Designing a nanobody against a bacterial globin

The target is a globin from an Alphaproteobacteria bacterium. The site covers its N-terminal tail, the helix that follows, and a small patch from further along the chain.

Target sequence: MTIMSVQGENILESLELVSEAQGDLTEPVYAILFDAHPELEPLFALDTDGGVRGSMLQYALECIMDYIGDRTLVTNFVSSSRYVHHGYGVPEHDFDDFFVAIKQCCQATLGARWTDAMDAEWQAMLKDLSNMKGI

Starting nanobody: QVKLQESGGGLVQPGGSLRLSCASSVPVSSLYAMGWYRQAPGKQRELVAGIRKLGLIKYADSVKGRFTISRDDAKNTVFLQMNSLTTEDTAVYYCNAQLRKDGDIIDYWGQGTQVTVSS

Co-folded model of the target and the binder:
Amino acid sequence: MTIMSVQGENILESLELVSEAQGDLTEPVYAILFDAHPELEPLFALDTDGGVRGSMLQYALECIMDYIGDRTLVTNFVSSSRYVHHGYGVPEHDFDDFFVAIKQCCQATLGARWTDAMDAEWQAMLKDLSNMKGI
Amino acid sequence: QVKLQESGGGLVQPGGSLRLSCASSVPVSSLYAMGWYRQAPGKQRELVAGIRKLGLIKYADSVKGRFTISRDDAKNTVFLQMNSLTTEDTAVYYCNAQLRKDGDIIDYWGQGTQVTVSS
């Protein structure tokens, strides 16, 4: 029996396993992001209920799903604006840092279940996304 | 342990449409994947369409743009909407479900439903 495989299978599998192990990734992703980039935390001072942070994470996850799918939307999302613009004035390179934080969160969640194949596919995707900076 | 009940097959003229259904005995949201395969006389069983746990969809090239797979988690059912049918679509269509158990992927199959496209 042939297992249904897709481009980016190891990224998809990592996300599926994370979804089984962890409900909402918003707090752990932003904890990783702010630990690596503490200058970003004050930009969310008015996000007292976490709604903006949750929406930005959901947008990034949809970008990842489009990337491993048919890639009809991801280039437009990434190249015309480097992150989900919200009025916070976040520099474009911080969009890339957000995807790095998501990868690190997935890796930490899975522990021993994180494979070299997952790591390689995530790294290749992050490189592709960083190159979609537009002109 | 996963039981699949297919319905919706039948006889249809070229250019017509059919909708196949596959009801699962377990929550479809808990399955690794679900999909539709088909087998025409004298041919090997082939993937038609599949849907992964997080909703990623894959189609065989021969059905892209004509067939649509969808999932209704509340009804524990996967559907295959088949439009613009041709005689080449004539086959037995099988529902498949895959369950991850202890690192392994285990396949479950329905009994199959006949689709006949006849001019």

Structures and outcomes here are computed rather than measured, so every verdict on binding is a prediction from a modeled interface. Numbering runs sequentially along each chain and follows no antibody scheme. Each candidate makes changes to the nanobody that is best so far, called the template, and is compared with it.

1. Q: What happens with arginine in place of Lys53 and threonine in place of Leu56, both in CDR2? A: A predicted loss, with no reliable binding pose. In the template, Lys53 forms a salt bridge with target Glu20, and Leu56 rests on target Val6 and Leu12. Arginine keeps the charge, so the shorter, more polar threonine is the likelier cause, though neither is tested alone.

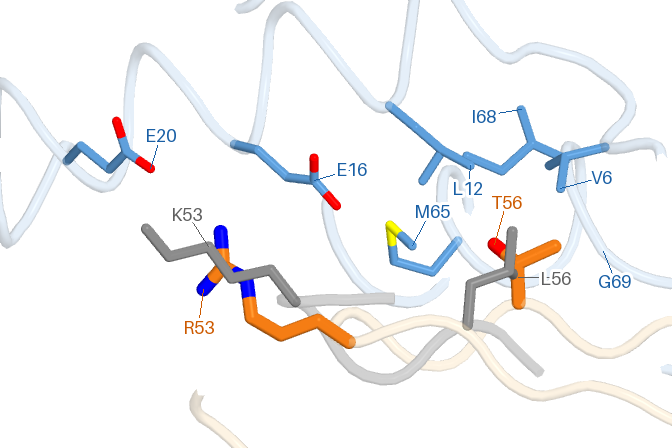
Arginine in place of Lys53 and threonine in place of Leu56 near target Val6, Leu12, Glu16 and Glu20, with old side chains gray, new ones orange and target residues blue. Each close-up shows one of several predicted models, with close polar atoms joined by dashes; some don't hold up in repeat predictions, and the text doesn't count them.

2. Q: How about glutamate in place of Ala33 in CDR1, with tyrosine in place of Leu56? A: This candidate underperforms in silico, and its placement is uncertain. Ala33 has no steady contact to lose, but glutamate brings negative charge toward an acidic site. Tyrosine may also fit poorly where leucine meets target Val6 and Leu12.

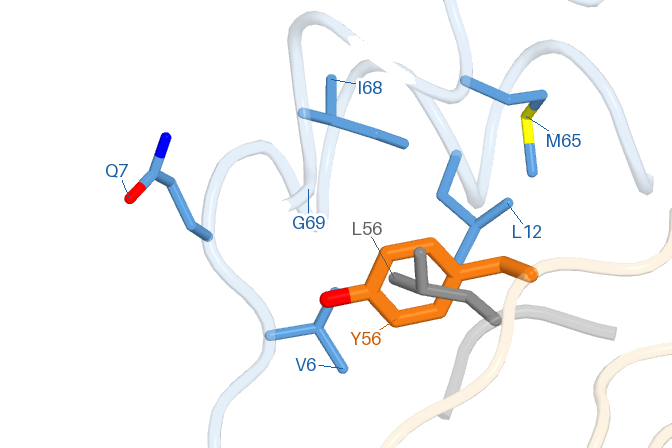
Tyrosine in place of Leu56, near target Val6, Leu12, Met65 and Ile68.

3. Q: What of lysine in place of Arg52 in CDR2 and asparagine in place of Arg100 in CDR3? A: The pair is predicted to be deleterious and yields no dependable pose. Arg52 bridges target Glu9 and Glu16 and hydrogen-bonds to the Met4 backbone, a network that lysine's single amino group may not span. Asparagine cannot reproduce Arg100's salt bridge to target Glu13.

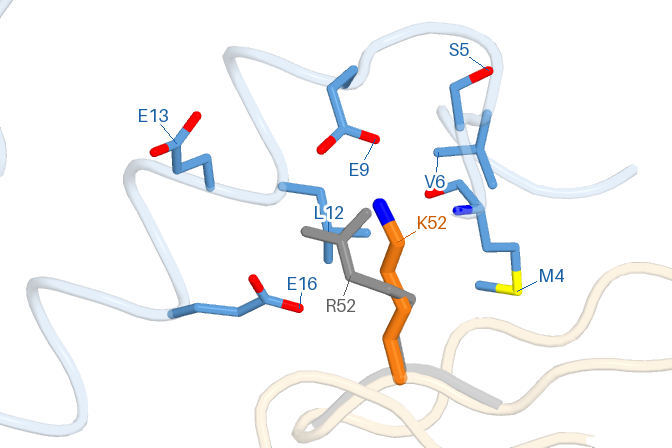
Lysine in place of Arg52, laid onto the template's pose near target Met4, Glu9 and Glu16.

4. Q: How does CDR2 respond to isoleucine in place of Gly50 and alanine in place of Leu54? A: With a predicted loss and no settled pose. Gly50 only grazes target Met4, but there may be little room for isoleucine. Alanine removes most of the side chain that lies against target Leu15 and Glu16.

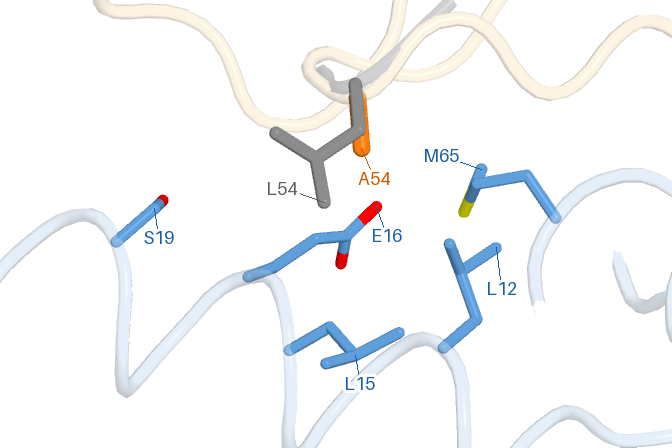
Alanine in place of Leu54, laid onto the template's pose near target Leu15 and Glu16.

5. Q: And asparagine in place of Leu54, with valine in place of Leu56? A: It underperforms in silico, without a trustworthy pose. The two leucines cover target Val6, Leu12 and Leu15. A polar side chain at one and a shorter one at the other probably cover this hydrophobic surface less well.

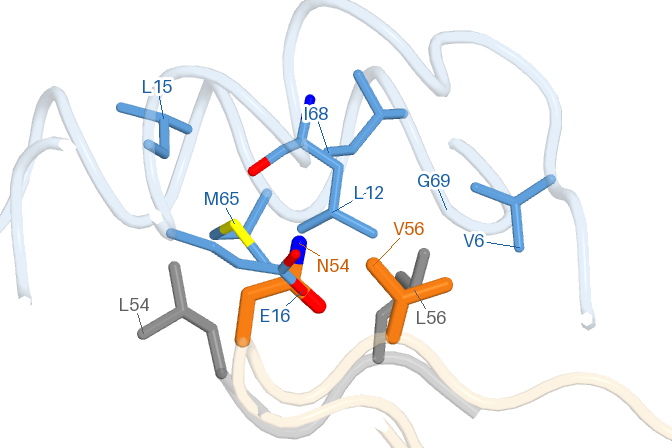
Asparagine in place of Leu54 and valine in place of Leu56, laid onto the template's pose near target Val6, Leu12 and Leu15.

6. Q: What follows from phenylalanine in place of Arg100 and leucine in place of Ile105, both in CDR3? A: A loss is predicted, and the pose is in doubt. Phenylalanine might preserve Arg100's contact with target Leu17, but cannot pair with Glu13. Ile105 makes no steady contact, so the missing charge is the more plausible explanation.

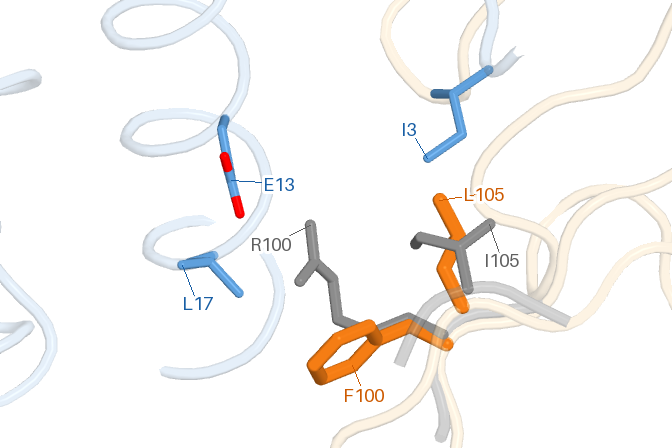
Phenylalanine in place of Arg100 and leucine in place of Ile105, laid onto the template's pose near target Ile3, Glu13 and Leu17.

7. Q: What about asparagine in place of Gly50, with leucine in place of Gln98 in CDR3? A: These changes are predicted to be deleterious, leaving no convincing pose. Gly50 brushes target Met4, and Gln98 brushes Met1 through Met4. Such faint contacts do not explain the result.

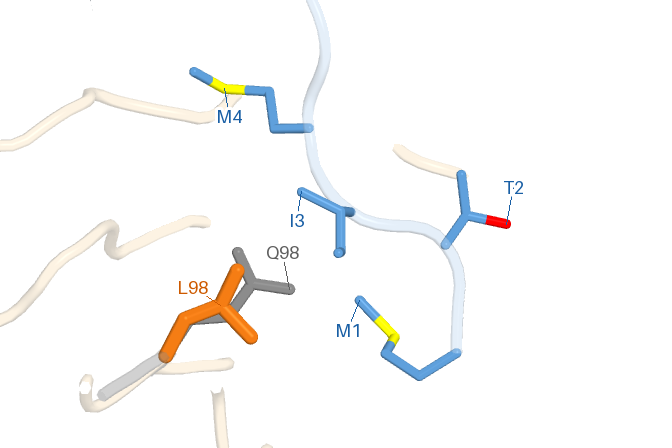
Leucine in place of Gln98, laid onto the template's pose beside target Met1 through Met4.

8. Q: What comes of arginine in place of Tyr32 in CDR1 and tryptophan in place of Asp107 in CDR3? A: A large predicted gain. Tyr32's hydrogen bond to target Glu9 becomes a salt bridge, and Trp107 lies on target Ile3 as well as Met1. Leu54 picks up target Met65 and Arg100 bridges to Glu16, while Leu56 leaves Leu12. Both changes make the nanobody more positive, which should suit this acidic helix, though their shares cannot be separated. This becomes the template.

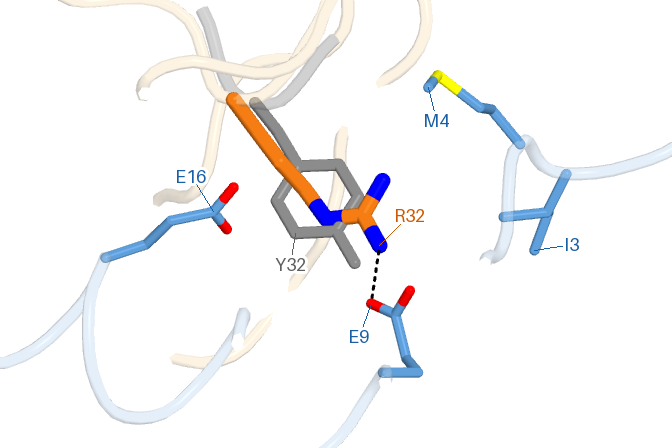
Arginine in place of Tyr32, near target Ile3, Met4, Glu9 and Glu16.

9. Q: How do phenylalanine in place of Leu54 and leucine in place of Lys58 fare in CDR2? A: They underperform in silico. The ring touches the same target residues as leucine: Leu15, Glu16 and Met65. Leu58 stays on target Met4 but lacks lysine's hydrogen bond to the Ser5 backbone, and Lys53 loses its salt bridge to target Glu20. New packing by Arg100 and Trp107 apparently does not compensate.

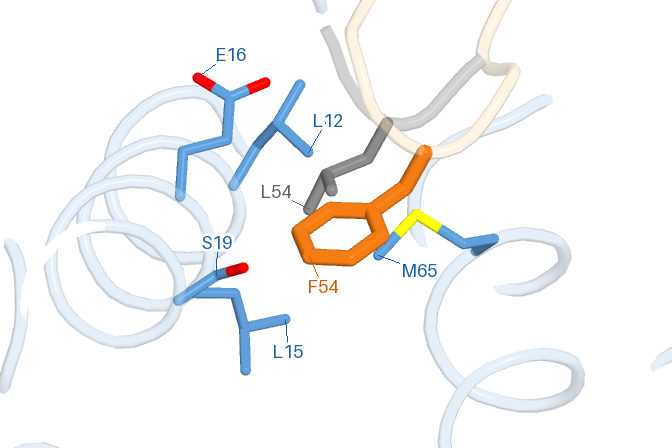
Phenylalanine in place of Leu54, near target Leu15, Glu16 and Met65.

10. Q: What if CDR2 has lysine in place of both Ile51 and Arg52? A: The predicted loss is large, with no reliable pose. Ile51 hardly meets the target, but this position usually faces the nanobody's core, where charge is unwelcome. Lysine may also fail to hold target Glu9 and Glu16 together as Arg52 does.

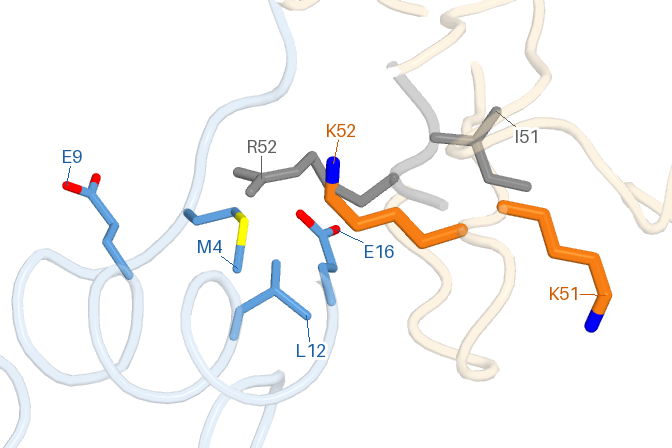
Lysine in place of Ile51 and Arg52, near target Met4, Glu9, Leu12 and Glu16.

11. Q: And histidine in place of both Arg52 and Leu56? A: This is predicted to be strongly deleterious, and the placement is unresolved. Shorter and mostly uncharged, histidine is unlikely to keep Arg52's two salt bridges. It is also more polar than Leu56, which now sits on target Val6 and Met65.

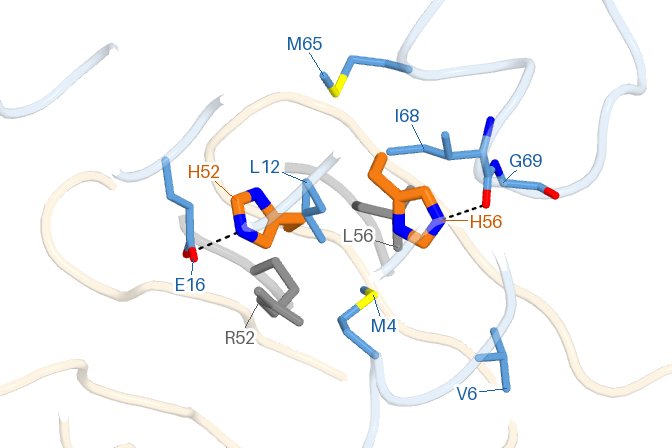
Histidine in place of Arg52 and Leu56, near target Val6, Leu12, Glu16 and Met65.

12. Q: What about tyrosine in place of Ala33 and methionine in place of Arg52? A: It underperforms by a wide margin in silico, with no dependable pose. Methionine could mimic Arg52's packing on target Met4 and Leu12, but has no charge for Glu9 and Glu16. Tyrosine may crowd a spot where alanine makes no steady contact.

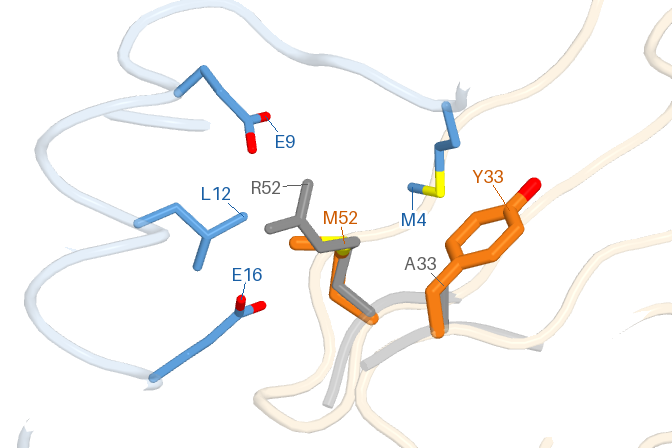
Tyrosine in place of Ala33 and methionine in place of Arg52, laid onto the template's pose near target Met4, Glu9, Leu12 and Glu16.

13. Q: How does CDR2 take lysine in place of Ile57 and leucine in place of Lys58? A: The pair is predicted to be beneficial. Leu58 gives up the hydrogen bond to target Ser5 but adds hydrophobic Val6 to its Met4 contact. Target Met4 leaves Arg52, packs against Ala33 and Tyr37, and makes a backbone hydrogen bond with Arg32. Ile57 only skims Met4, and Lys57 has no steady contact, though it restores the charge removed next door. Leu58 also appears in the losing candidate 9, so its value may depend on its partner change. Both changes enter the template.

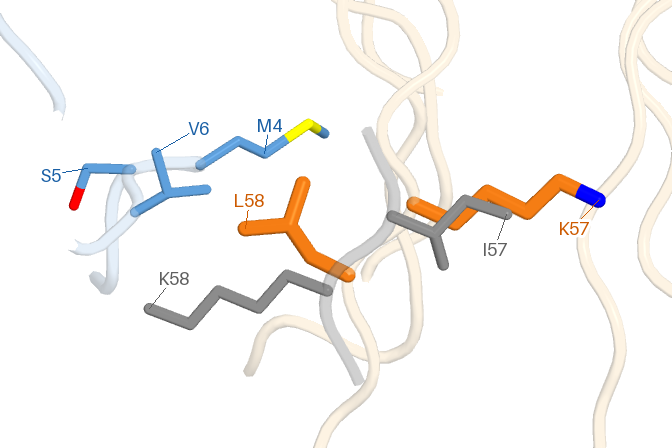
Lysine in place of Ile57 and leucine in place of Lys58, near target Met4, Ser5 and Val6.

14. Q: What results from threonine in place of Leu54 and alanine in place of Arg100? A: A large predicted loss, and no settled pose. Arg100 by now bridges target Glu16 and Glu20 and leans on Leu17, all beyond alanine's reach. Threonine probably covers target Leu15 and Met65 less well than leucine.

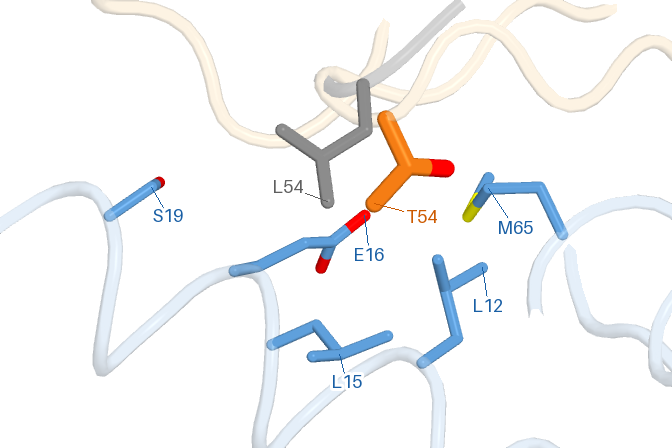
Threonine in place of Leu54, laid onto the template's pose near target Leu15, Glu16 and Met65.

15. Q: What of leucine in place of Ile51 and phenylalanine in place of Leu56? A: The candidate underperforms in silico. Position 51 still only grazes target Met4, while Phe56 adds target Leu12, Ile68 and Gly69 to Val6 and Met65. Arg32's backbone hydrogen bond moves from target Met4 to Ile3, and Trp107 gains Thr2. The contacts give no clear reason for the loss, and touching more residues need not mean a better fit.

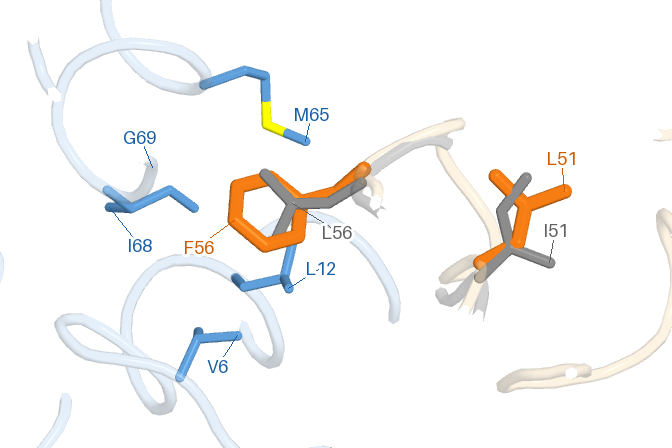
Leucine in place of Ile51 and phenylalanine in place of Leu56, near target Val6, Leu12, Met65, Ile68 and Gly69.

16. Q: What happens with glycine in place of Ala33 and glutamine in place of Trp107? A: A predicted gain. Ala33's packing on target Met4 and Trp107's on Met1 and Ile3 both fade to glancing contacts, and framework Tyr37 and Leu47 lose packing on the tail. However, Gln98 now packs against target Ile3 and Met4 and hydrogen-bonds to the Met4 backbone. The smaller side chains may let the tail settle against it. Both changes are kept.

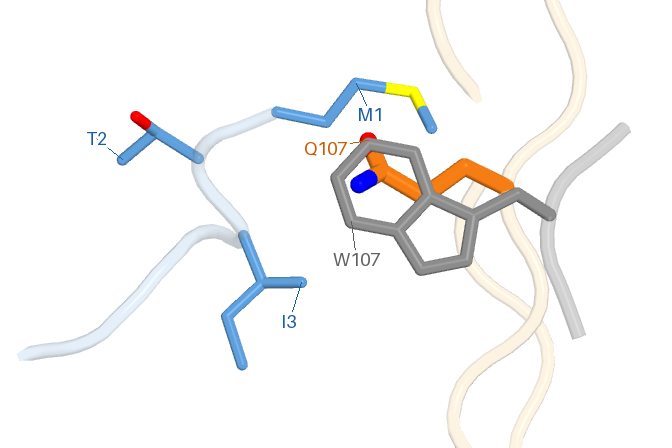
Glutamine in place of Trp107, near target Met1, Thr2 and Ile3.

Candidate 16 is the best overall, with a confidently modeled interface and a large predicted gain over the start. It carries Arg32, Gly33, Lys57, Leu58 and Gln107.

Final nanobody: QVKLQESGGGLVQPGGSLRLSCASSVPVSSLRGMGWYRQAPGKQRELVAGIRKLGLKLYADSVKGRFTISRDDAKNTVFLQMNSLTTEDTAVYYCNAQLRKDGDIIQYWGQGTQVTVSS

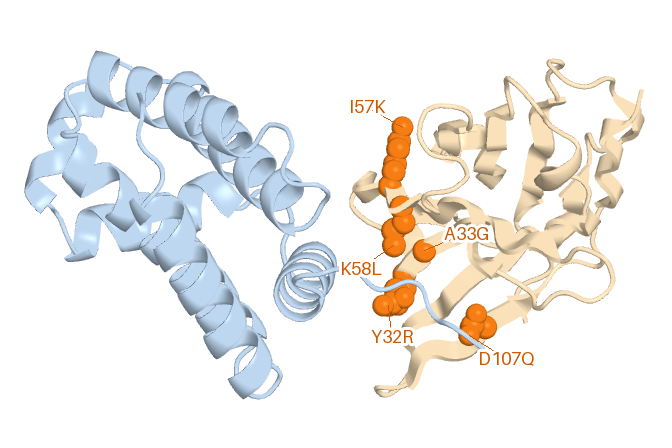
The final complex, with the target pale blue, the nanobody pale orange and side chains that differ from the start as orange spheres.

Against the target's acidic helix, the predictions favor long, positive side chains. Nanobody Arg32 pairs with Glu9, Arg52 with Glu9 and Glu16, Lys53 with Glu20, and Arg100 with Glu13, Glu16 and Glu20. On the hydrophobic surface alongside, they favor leucines: Leu54 on target Leu15, Leu56 on Val6 and Met65, and Leu58 on Val6.

The target's tail appears to want room and backbone hydrogen bonds, supplied by nanobody Arg32, Arg52 and Gln98 at Met4 and by Tyr37 at Thr2. Nanobody Gln98, Ile105 and Trp109 pack against its side chains.

The predictions argue against replacing Arg52, even with lysine, removing the charge of Arg100, putting smaller, polar or aromatic residues at 54 or 56, and enlarging 33 or 50. Because every change comes in a pair, these preferences remain inferences.